The site on this DUF211 domain-containing protein from Thermoprotei asks a binder to cover greasy and charged groups at once. Its helices set leucines and valines among acidic side chains, which are costly to take out of water without supplying a polar partner. The structures are computed, and each change in binding reflects a model's assessment of the interface, not a measurement.

Target sequence: MIKRLVLDVLIPIKGPSIVDIAENLSRVKGVNAVNITVKEVDVETQNIIVVIEGENIDFGETRVLIEELGGVIHSVDQVVAGKKIVEVPREIYEEL

Starting nanobody: EVQLVESGGGLVQAGGSLRLSCVASGITVEDSALAWYRQPPGNERDWVATIGSKYTFYADSVKGRFTVSRDNAKNTLYLQMNSLEPEDTATYYCWDRRNKIWGQGTLVTVSS

Here is the predicted structure of the unmutated complex.
Amino acid sequence: MIKRLVLDVLIPIKGPSIVDIAENLSRVKGVNAVNITVKEVDVETQNIIVVIEGENIDFGETRVLIEELGGVIHSVDQVVAGKKIVEVPREIYEEL
Amino acid sequence: EVQLVESGGGLVQAGGSLRLSCVASGITVEDSALAWYRQPPGNERDWVATIGSKYTFYADSVKGRFTVSRDNAKNTLYLQMNSLEPEDTATYYCWDRRNKIWGQGTLVTVSS
């Protein structure tokens, strides 16, 4: 059961905004919260980080929805699955 | 060859309604994520709505007033526009993201 997804996504400047994307992702079954942060802006595109938390998040449905709203998923940077969220351990974090 | 043909535009008074049509060929509307965009005079194209596989998405400016639907038998996408405002004046376009095809557009003019 997926509880968190962290996605690196590219979106066009002309299309649904990060506000539109966040609001619509929040309506997906199993999603409790969405955070979208702009990482970089280019002339025609934005690179955004999409954080989704919830209960039993469907990655396939999430991917399709992002793509239907004009996004391209470059990478899945984090996945948290199971009964609870486990954060990156301090010792691993400090070595990064 | 993929083609999208919009129709149904015209002149309408504020508070009025119009239904736009986008007839598709070369793709199946049922299986496609299609969108409506609009270009106000002297401005760039703005996203209006997208009908996806499971959900329909709307820009905040049209939410509650506009409804997108499909007629799979006619292979047609509709945009029902209610409570029209002068700010809705634009050329409306149908968009197929997968094939990167635009329709020719249909002009909607909303008078006060």

Numbering is sequential along each chain rather than by an antibody scheme, and all substitutions are in the binder. Initially, CDR2 lies against the target's helices around Asn24 and from Glu61 to Leu69, while framework Trp47 rests on target Gly15, Pro16 and Asp20.

The first mutant, Gly52→Asn, replaces a CDR2 residue that only grazes target Glu68. With this substitution, the binder is predicted to grip the target about the same. Asn52 packs and hydrogen-bonds against Glu68, and the binder's Tyr58 gains a backbone hydrogen bond to target Asn24, but neighbouring Ser53 loses both its bonds to Glu68. The gains and losses probably cancel, and the starting design remains the running best.

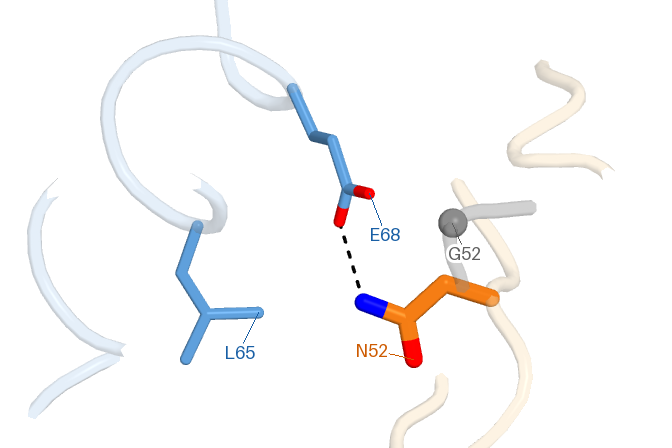
Gly52→Asn beside target Leu65 and Glu68, with the old side chain in gray, the new one in orange and target residues in blue. Throughout, dashed lines are the polar contacts of just the one model drawn; the text goes by what most predictions agree on, which may be fewer bonds.

Thr56→Tyr/Phe57→Asn alters two CDR2 residues, the first making a backbone hydrogen bond to target Arg27 and the second covering target Asn24, Leu65 and Leu69. Here the pair lowers predicted binding sharply. No reliable complex emerges; uncovering the leucines is a plausible cause, but the substitutions cannot be separated.

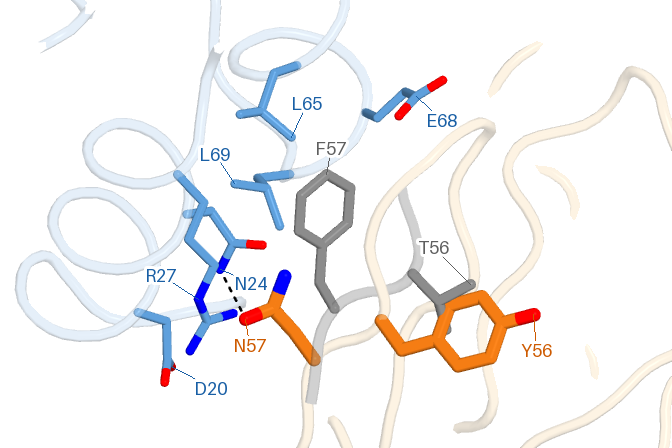
Thr56→Tyr/Phe57→Asn near target Asn24, Arg27, Leu65 and Leu69.

Thr50→Tyr/Thr56→Glu changes the same Thr56 together with a CDR2 threonine at the fringe of target Glu68. The modelled complex binds far less tightly than the running best. Again the binder finds no dependable placement, so contacts cannot say whether the added bulk or the negative charge is responsible.

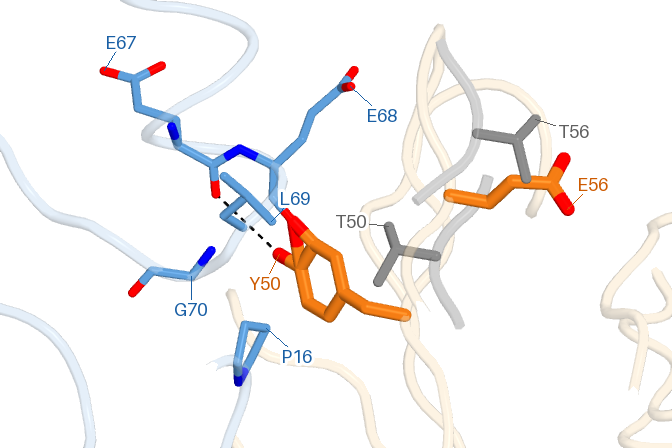
Thr50→Tyr/Thr56→Glu near target Pro16, Glu68 and Leu69.

Phe57→Tyr adds a hydroxyl to the ring lying on target Asn24, Leu65 and Leu69. With Tyr57, the binder is predicted to grip the target better, and this mutant becomes the running best. The ring keeps those contacts while adding packing and a hydrogen bond to target Glu68. Tyrosine seems to suit a spot where leucines border a carboxylate, offering something to each.

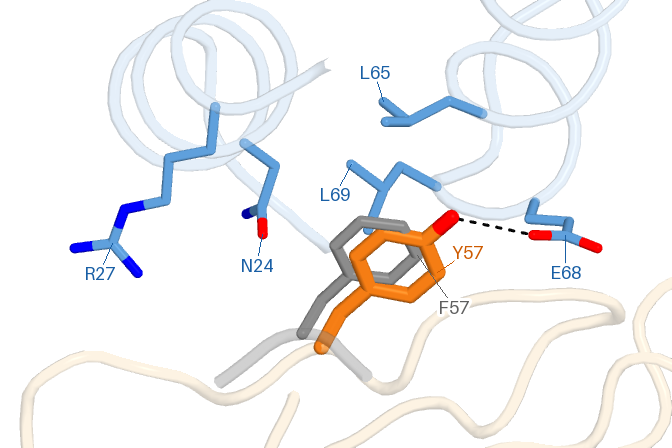
Phe57→Tyr among target Asn24, Leu65, Glu68 and Leu69.

Tyr57→Val/Ala59→Ile replaces that tyrosine and a CDR2 alanine that scarcely reaches target Asp20. Here the combination lowers computed binding. Val57 touches only target Pro16 and Leu69, and Ile59 finds no lasting partner. The binder shifts, gaining a salt bridge from its Asp46 to target Lys14 but losing Trp47's contact with target Asp20. Loss of the ring may contribute, though neither substitution is isolated.

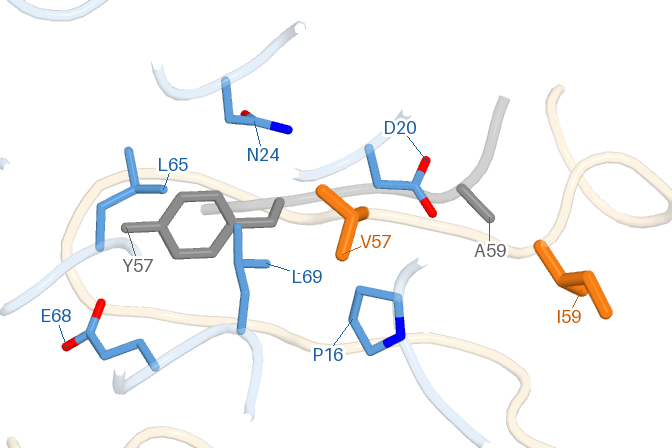
Tyr57→Val/Ala59→Ile near target Pro16, Asp20, Leu65 and Leu69.

Tyr55→Arg changes a CDR2 residue that hydrogen-bonds to target Glu61 and packs on it and Leu65. The resulting complex is predicted to bind more tightly than the running best, and takes its place. Arg55 lies against Glu61 and forms a salt bridge, displacing the binder's Lys54 from that role, while CDR3 Arg97 gains contact with target Gly70. A long, positively charged side chain probably complements this acidic end of the helix better than a neutral ring.

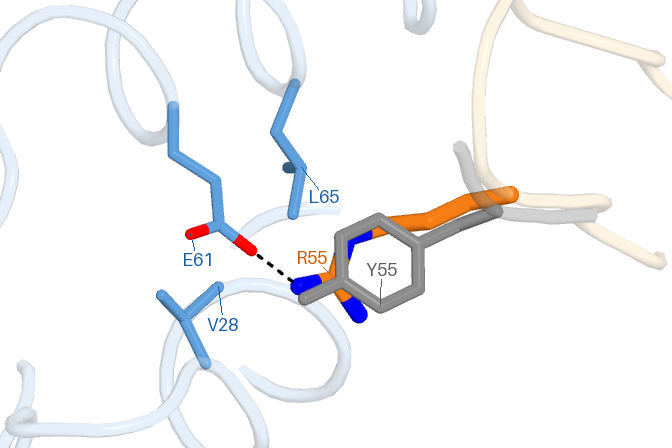
Tyr55→Arg beside target Val28, Glu61 and Leu65.

Tyr57→Thr removes the ring spanning target Asn24, Leu65, Glu68 and Leu69. With threonine, the binder is expected to grip the target much worse. The model cannot settle on a complex. Threonine keeps a hydroxyl, but is presumably too short to reach Glu68 while covering the leucines.

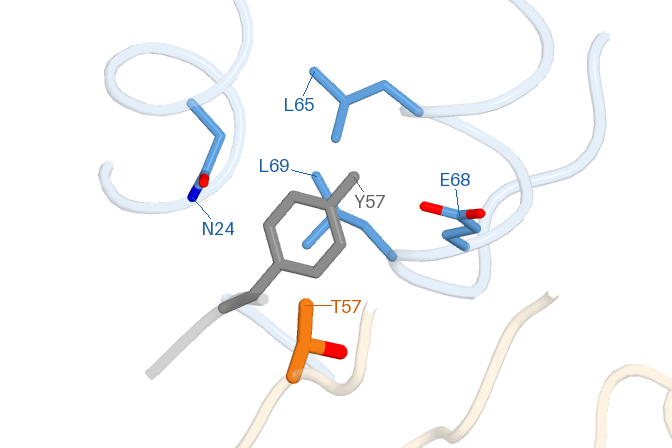
Tyr57→Thr facing target Asn24, Leu65, Glu68 and Leu69.

Gly52→Leu puts a side chain on the glycine that skims target Glu68. Here leucine lowers predicted binding steeply, leaving no trustworthy arrangement of the two proteins. Since asparagine is tolerated, the difficulty may be nonpolar bulk crowding a carboxylate that it cannot hydrogen-bond to.

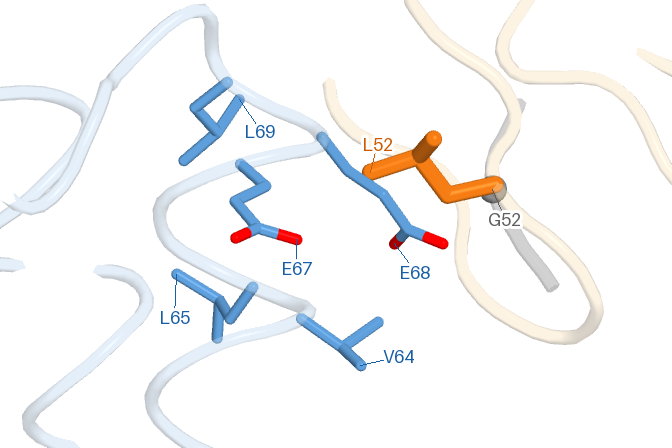
Gly52→Leu, laid onto the earlier design's pose, near target Leu65, Glu68 and Leu69.

Arg55→Asn replaces the salt-bridging partner of target Glu61. The modelled complex binds far less tightly than the running best. Asn55 holds no consistent contact, and framework Lys63 loses its salt bridge to target Glu23. The short, neutral amide apparently lacks both the reach and the charge to engage Glu61.

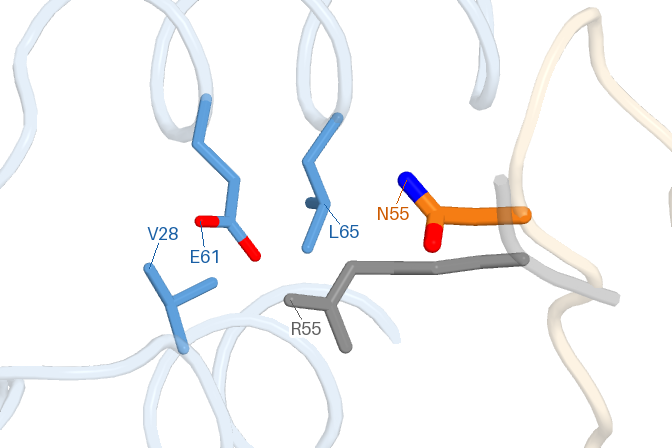
Arg55→Asn near target Val28, Glu61 and Leu65.

Arg55→Phe/Tyr57→Phe changes the residues bonded to target Glu61 and Glu68, respectively. With both phenylalanines, the binder is predicted to grip the target far worse. The rings pack on target Leu65, Phe57 also covering Asn24 and Leu69, but neither bonds to a glutamate. Although the binder's Lys54 recovers its bridge to Glu61, packing seems a poor exchange for the two polar links.

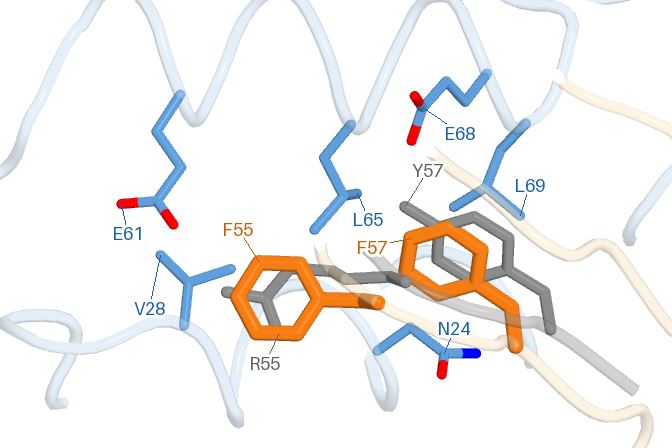
Arg55→Phe/Tyr57→Phe near target Glu61, Leu65, Glu68 and Leu69.

Ala33→Ile/Arg97→Gln involves a CDR1 alanine that now only brushes target Glu68 and the CDR3 arginine resting on target Gly70. Here the pair raises predicted binding and is carried forward in the running best. Ile33 packs on target Glu67 and Glu68, probably using their nonpolar stems, and Gln97 hydrogen-bonds to the backbone of Glu67. Either or both could account for the gain.

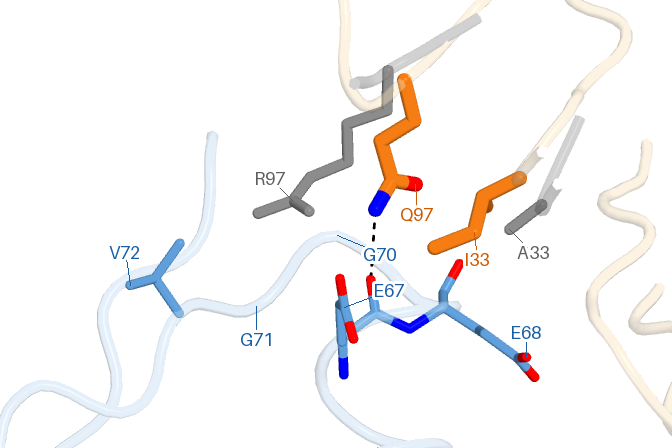
Ala33→Ile/Arg97→Gln near target Glu67, Glu68 and Gly70.

Arg55→Ser shortens a residue that, in this background, bridges to target Glu61 and packs on Leu65. The complex is computed to bind less tightly than the running best. Ser55 makes only glancing contact with target Glu68, and the bridge from binder Lys63 to target Glu23 disappears. Leaving both of arginine's partners behind is the likely cost.

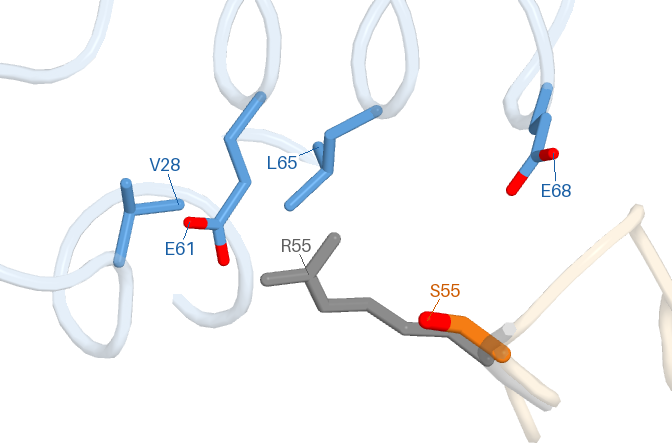
Arg55→Ser near target Glu61, Leu65 and Glu68.

Arg55→Asn, now in the presence of Ile33 and Gln97, again replaces the residue touching target Glu61 and Leu65. With asparagine, the binder is predicted to grip the target much worse. Asn55 hardly reaches target Glu68, and Ile33 slips off target Glu67. The contacts do not clearly explain why asparagine fares worse than serine.

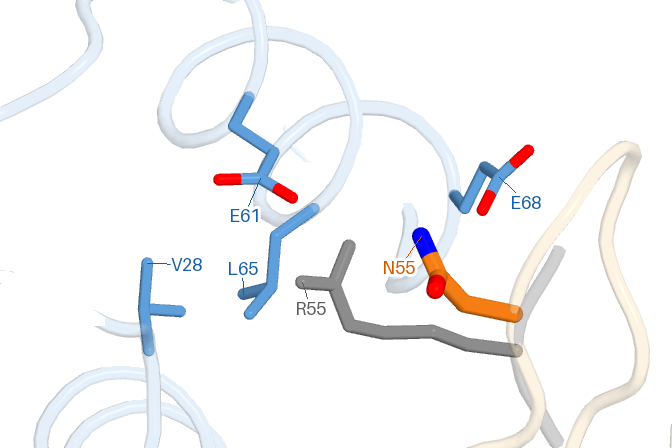
Arg55→Asn in the Ile33/Gln97 background, near target Glu61, Leu65 and Glu68.

Tyr57→Phe deletes only the hydroxyl that bonds to target Glu68. Here the substitution lowers modelled binding greatly. Phe57 still packs on all four of the tyrosine's neighbours, but Trp47 leaves target Leu69 and Lys63 leaves target Glu23. New bonds from the binder's Lys54 and Arg55 to the target's glutamates do not compensate, suggesting that the hydroxyl helps position the wider interface.

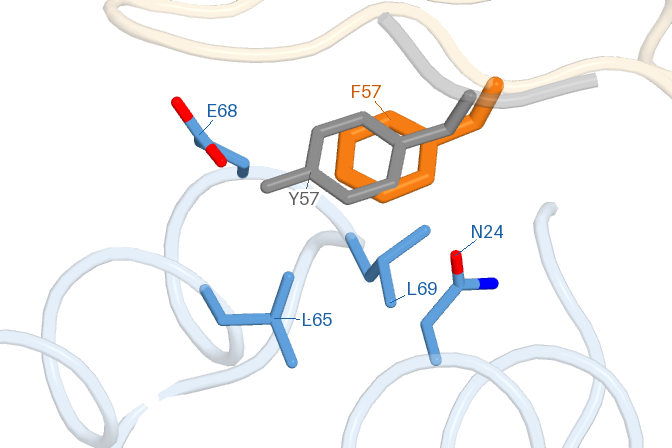
Tyr57→Phe among target Asn24, Leu65, Glu68 and Leu69.

Ile33→Arg places a positive charge where isoleucine packs on target Glu67 and Glu68. The predicted complex binds less tightly than the running best. Arg33 touches only Glu68 and forms no salt bridge. Nearby acids evidently do not guarantee an ion pair, and a compact hydrophobic group appears to fit better.

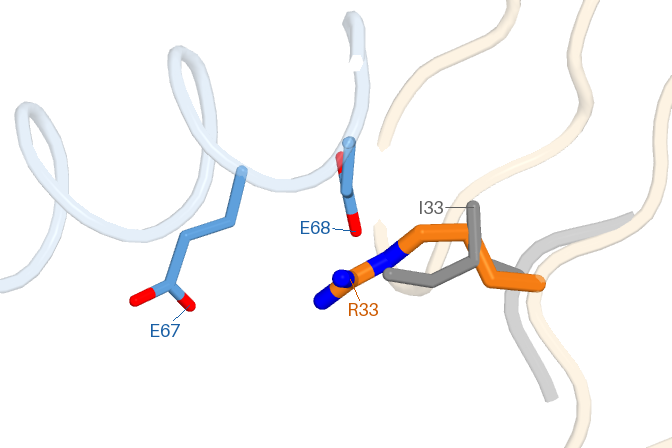
Ile33→Arg beside target Glu67 and Glu68.

Tyr57→His puts a smaller, polar ring in place of the one covering the target's leucines and bonding to its Glu68. With histidine, the binder is expected to grip the target far worse. His57 keeps a hydrogen bond to Glu68 and packs on Leu69, but abandons target Asn24 and Leu65. The hydrogen bond alone thus seems insufficient.

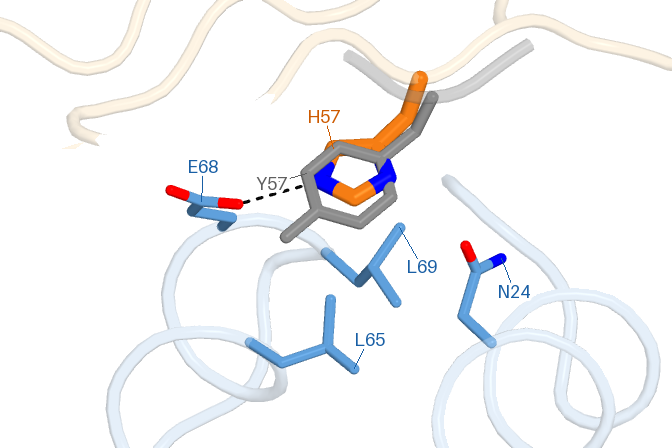
Tyr57→His facing target Asn24, Leu65, Glu68 and Leu69.

Tyr57→Met offers a flexible, nonpolar chain to the tyrosine's same four target partners. Here methionine lowers predicted binding severely. It reaches target Asn24, Glu68 and Leu69 but misses Leu65 and makes no hydrogen bond, while Ile33 loses target Glu67. The position probably needs broad coverage and a hydrogen-bond donor together.

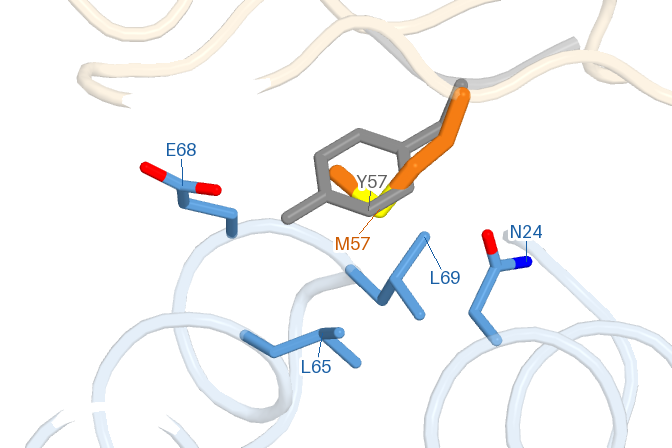
Tyr57→Met facing target Asn24, Leu65, Glu68 and Leu69.

Arg55→Lys retains the charge of the residue contacting target Glu61 and Leu65. The complex is modelled as binding less tightly than the running best. Lys55 preserves the salt bridge but not the Leu65 packing, and the binder's Ile33 and Lys63 lose target Glu67 and Glu23, respectively. Arginine's longer reach and flat guanidinium group may therefore matter beyond its charge.

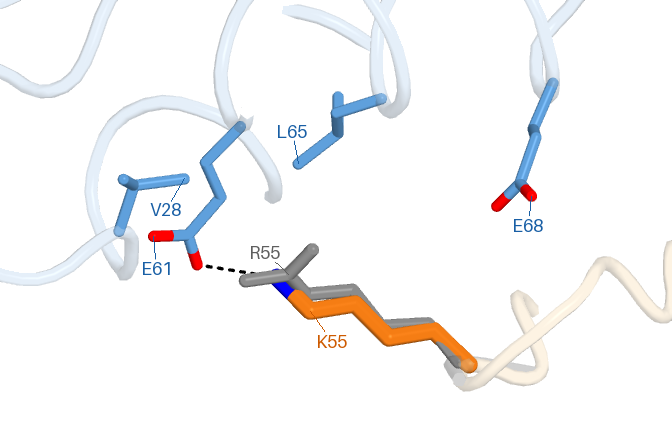
Arg55→Lys beside target Val28, Glu61 and Leu65.

Gly52→Ala/Arg55→Gly changes the glycine at the edge of target Glu68 and the arginine on target Glu61 and Leu65. With this pair, the binder is predicted to grip the target much worse. Ala52 packs on Glu68, Gly55 just skirts it, and the binder's Lys54 settles against target Val64 and Glu68. Losing arginine fits the earlier results, though an effect of alanine cannot be excluded.

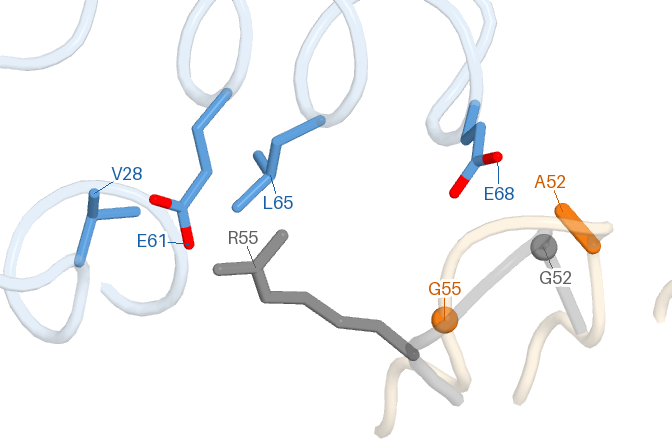
Gly52→Ala/Arg55→Gly near target Glu61, Leu65 and Glu68.

The best design overall carries Ala33→Ile/Tyr55→Arg/Phe57→Tyr/Arg97→Gln. It is predicted to bind far better than the starting nanobody, with a confidently modelled interface.

Final nanobody: EVQLVESGGGLVQAGGSLRLSCVASGITVEDSILAWYRQPPGNERDWVATIGSKRTYYADSVKGRFTVSRDNAKNTLYLQMNSLEPEDTATYYCWDQRNKIWGQGTLVTVSS

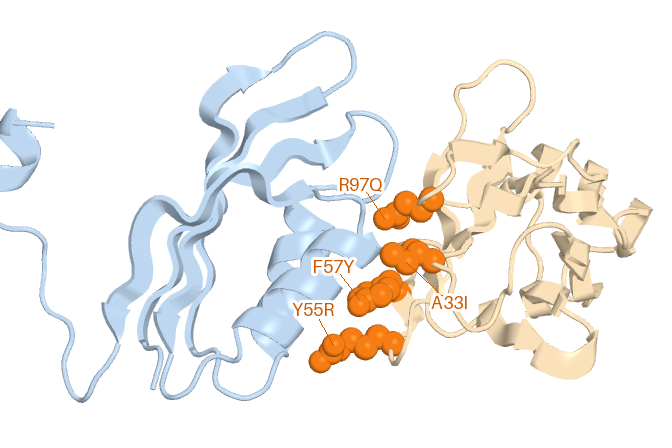
The final complex, with the target pale blue, the binder pale orange and side chains that differ from the start as orange spheres.

For this target, the predictions favor side chains that combine packing with a well-placed polar group. Binder position 57 is best served by tyrosine, covering target Asn24, Leu65 and Leu69 while bonding to Glu68, and position 55 by arginine, pairing with target Glu61 and leaning on Leu65. Isoleucine at 33 and glutamine at 97 are favored as a pair around target Glu67 and Glu68. The binder's Trp47, Ser53, Lys63 and Arg98 support these through packing, hydrogen bonds and salt bridges, although none is varied. The predictions disfavor leucine at 52, arginine at 33, short side chains or even lysine at 55, and any residue at 57 that supplies only the ring or only the hydrogen bond.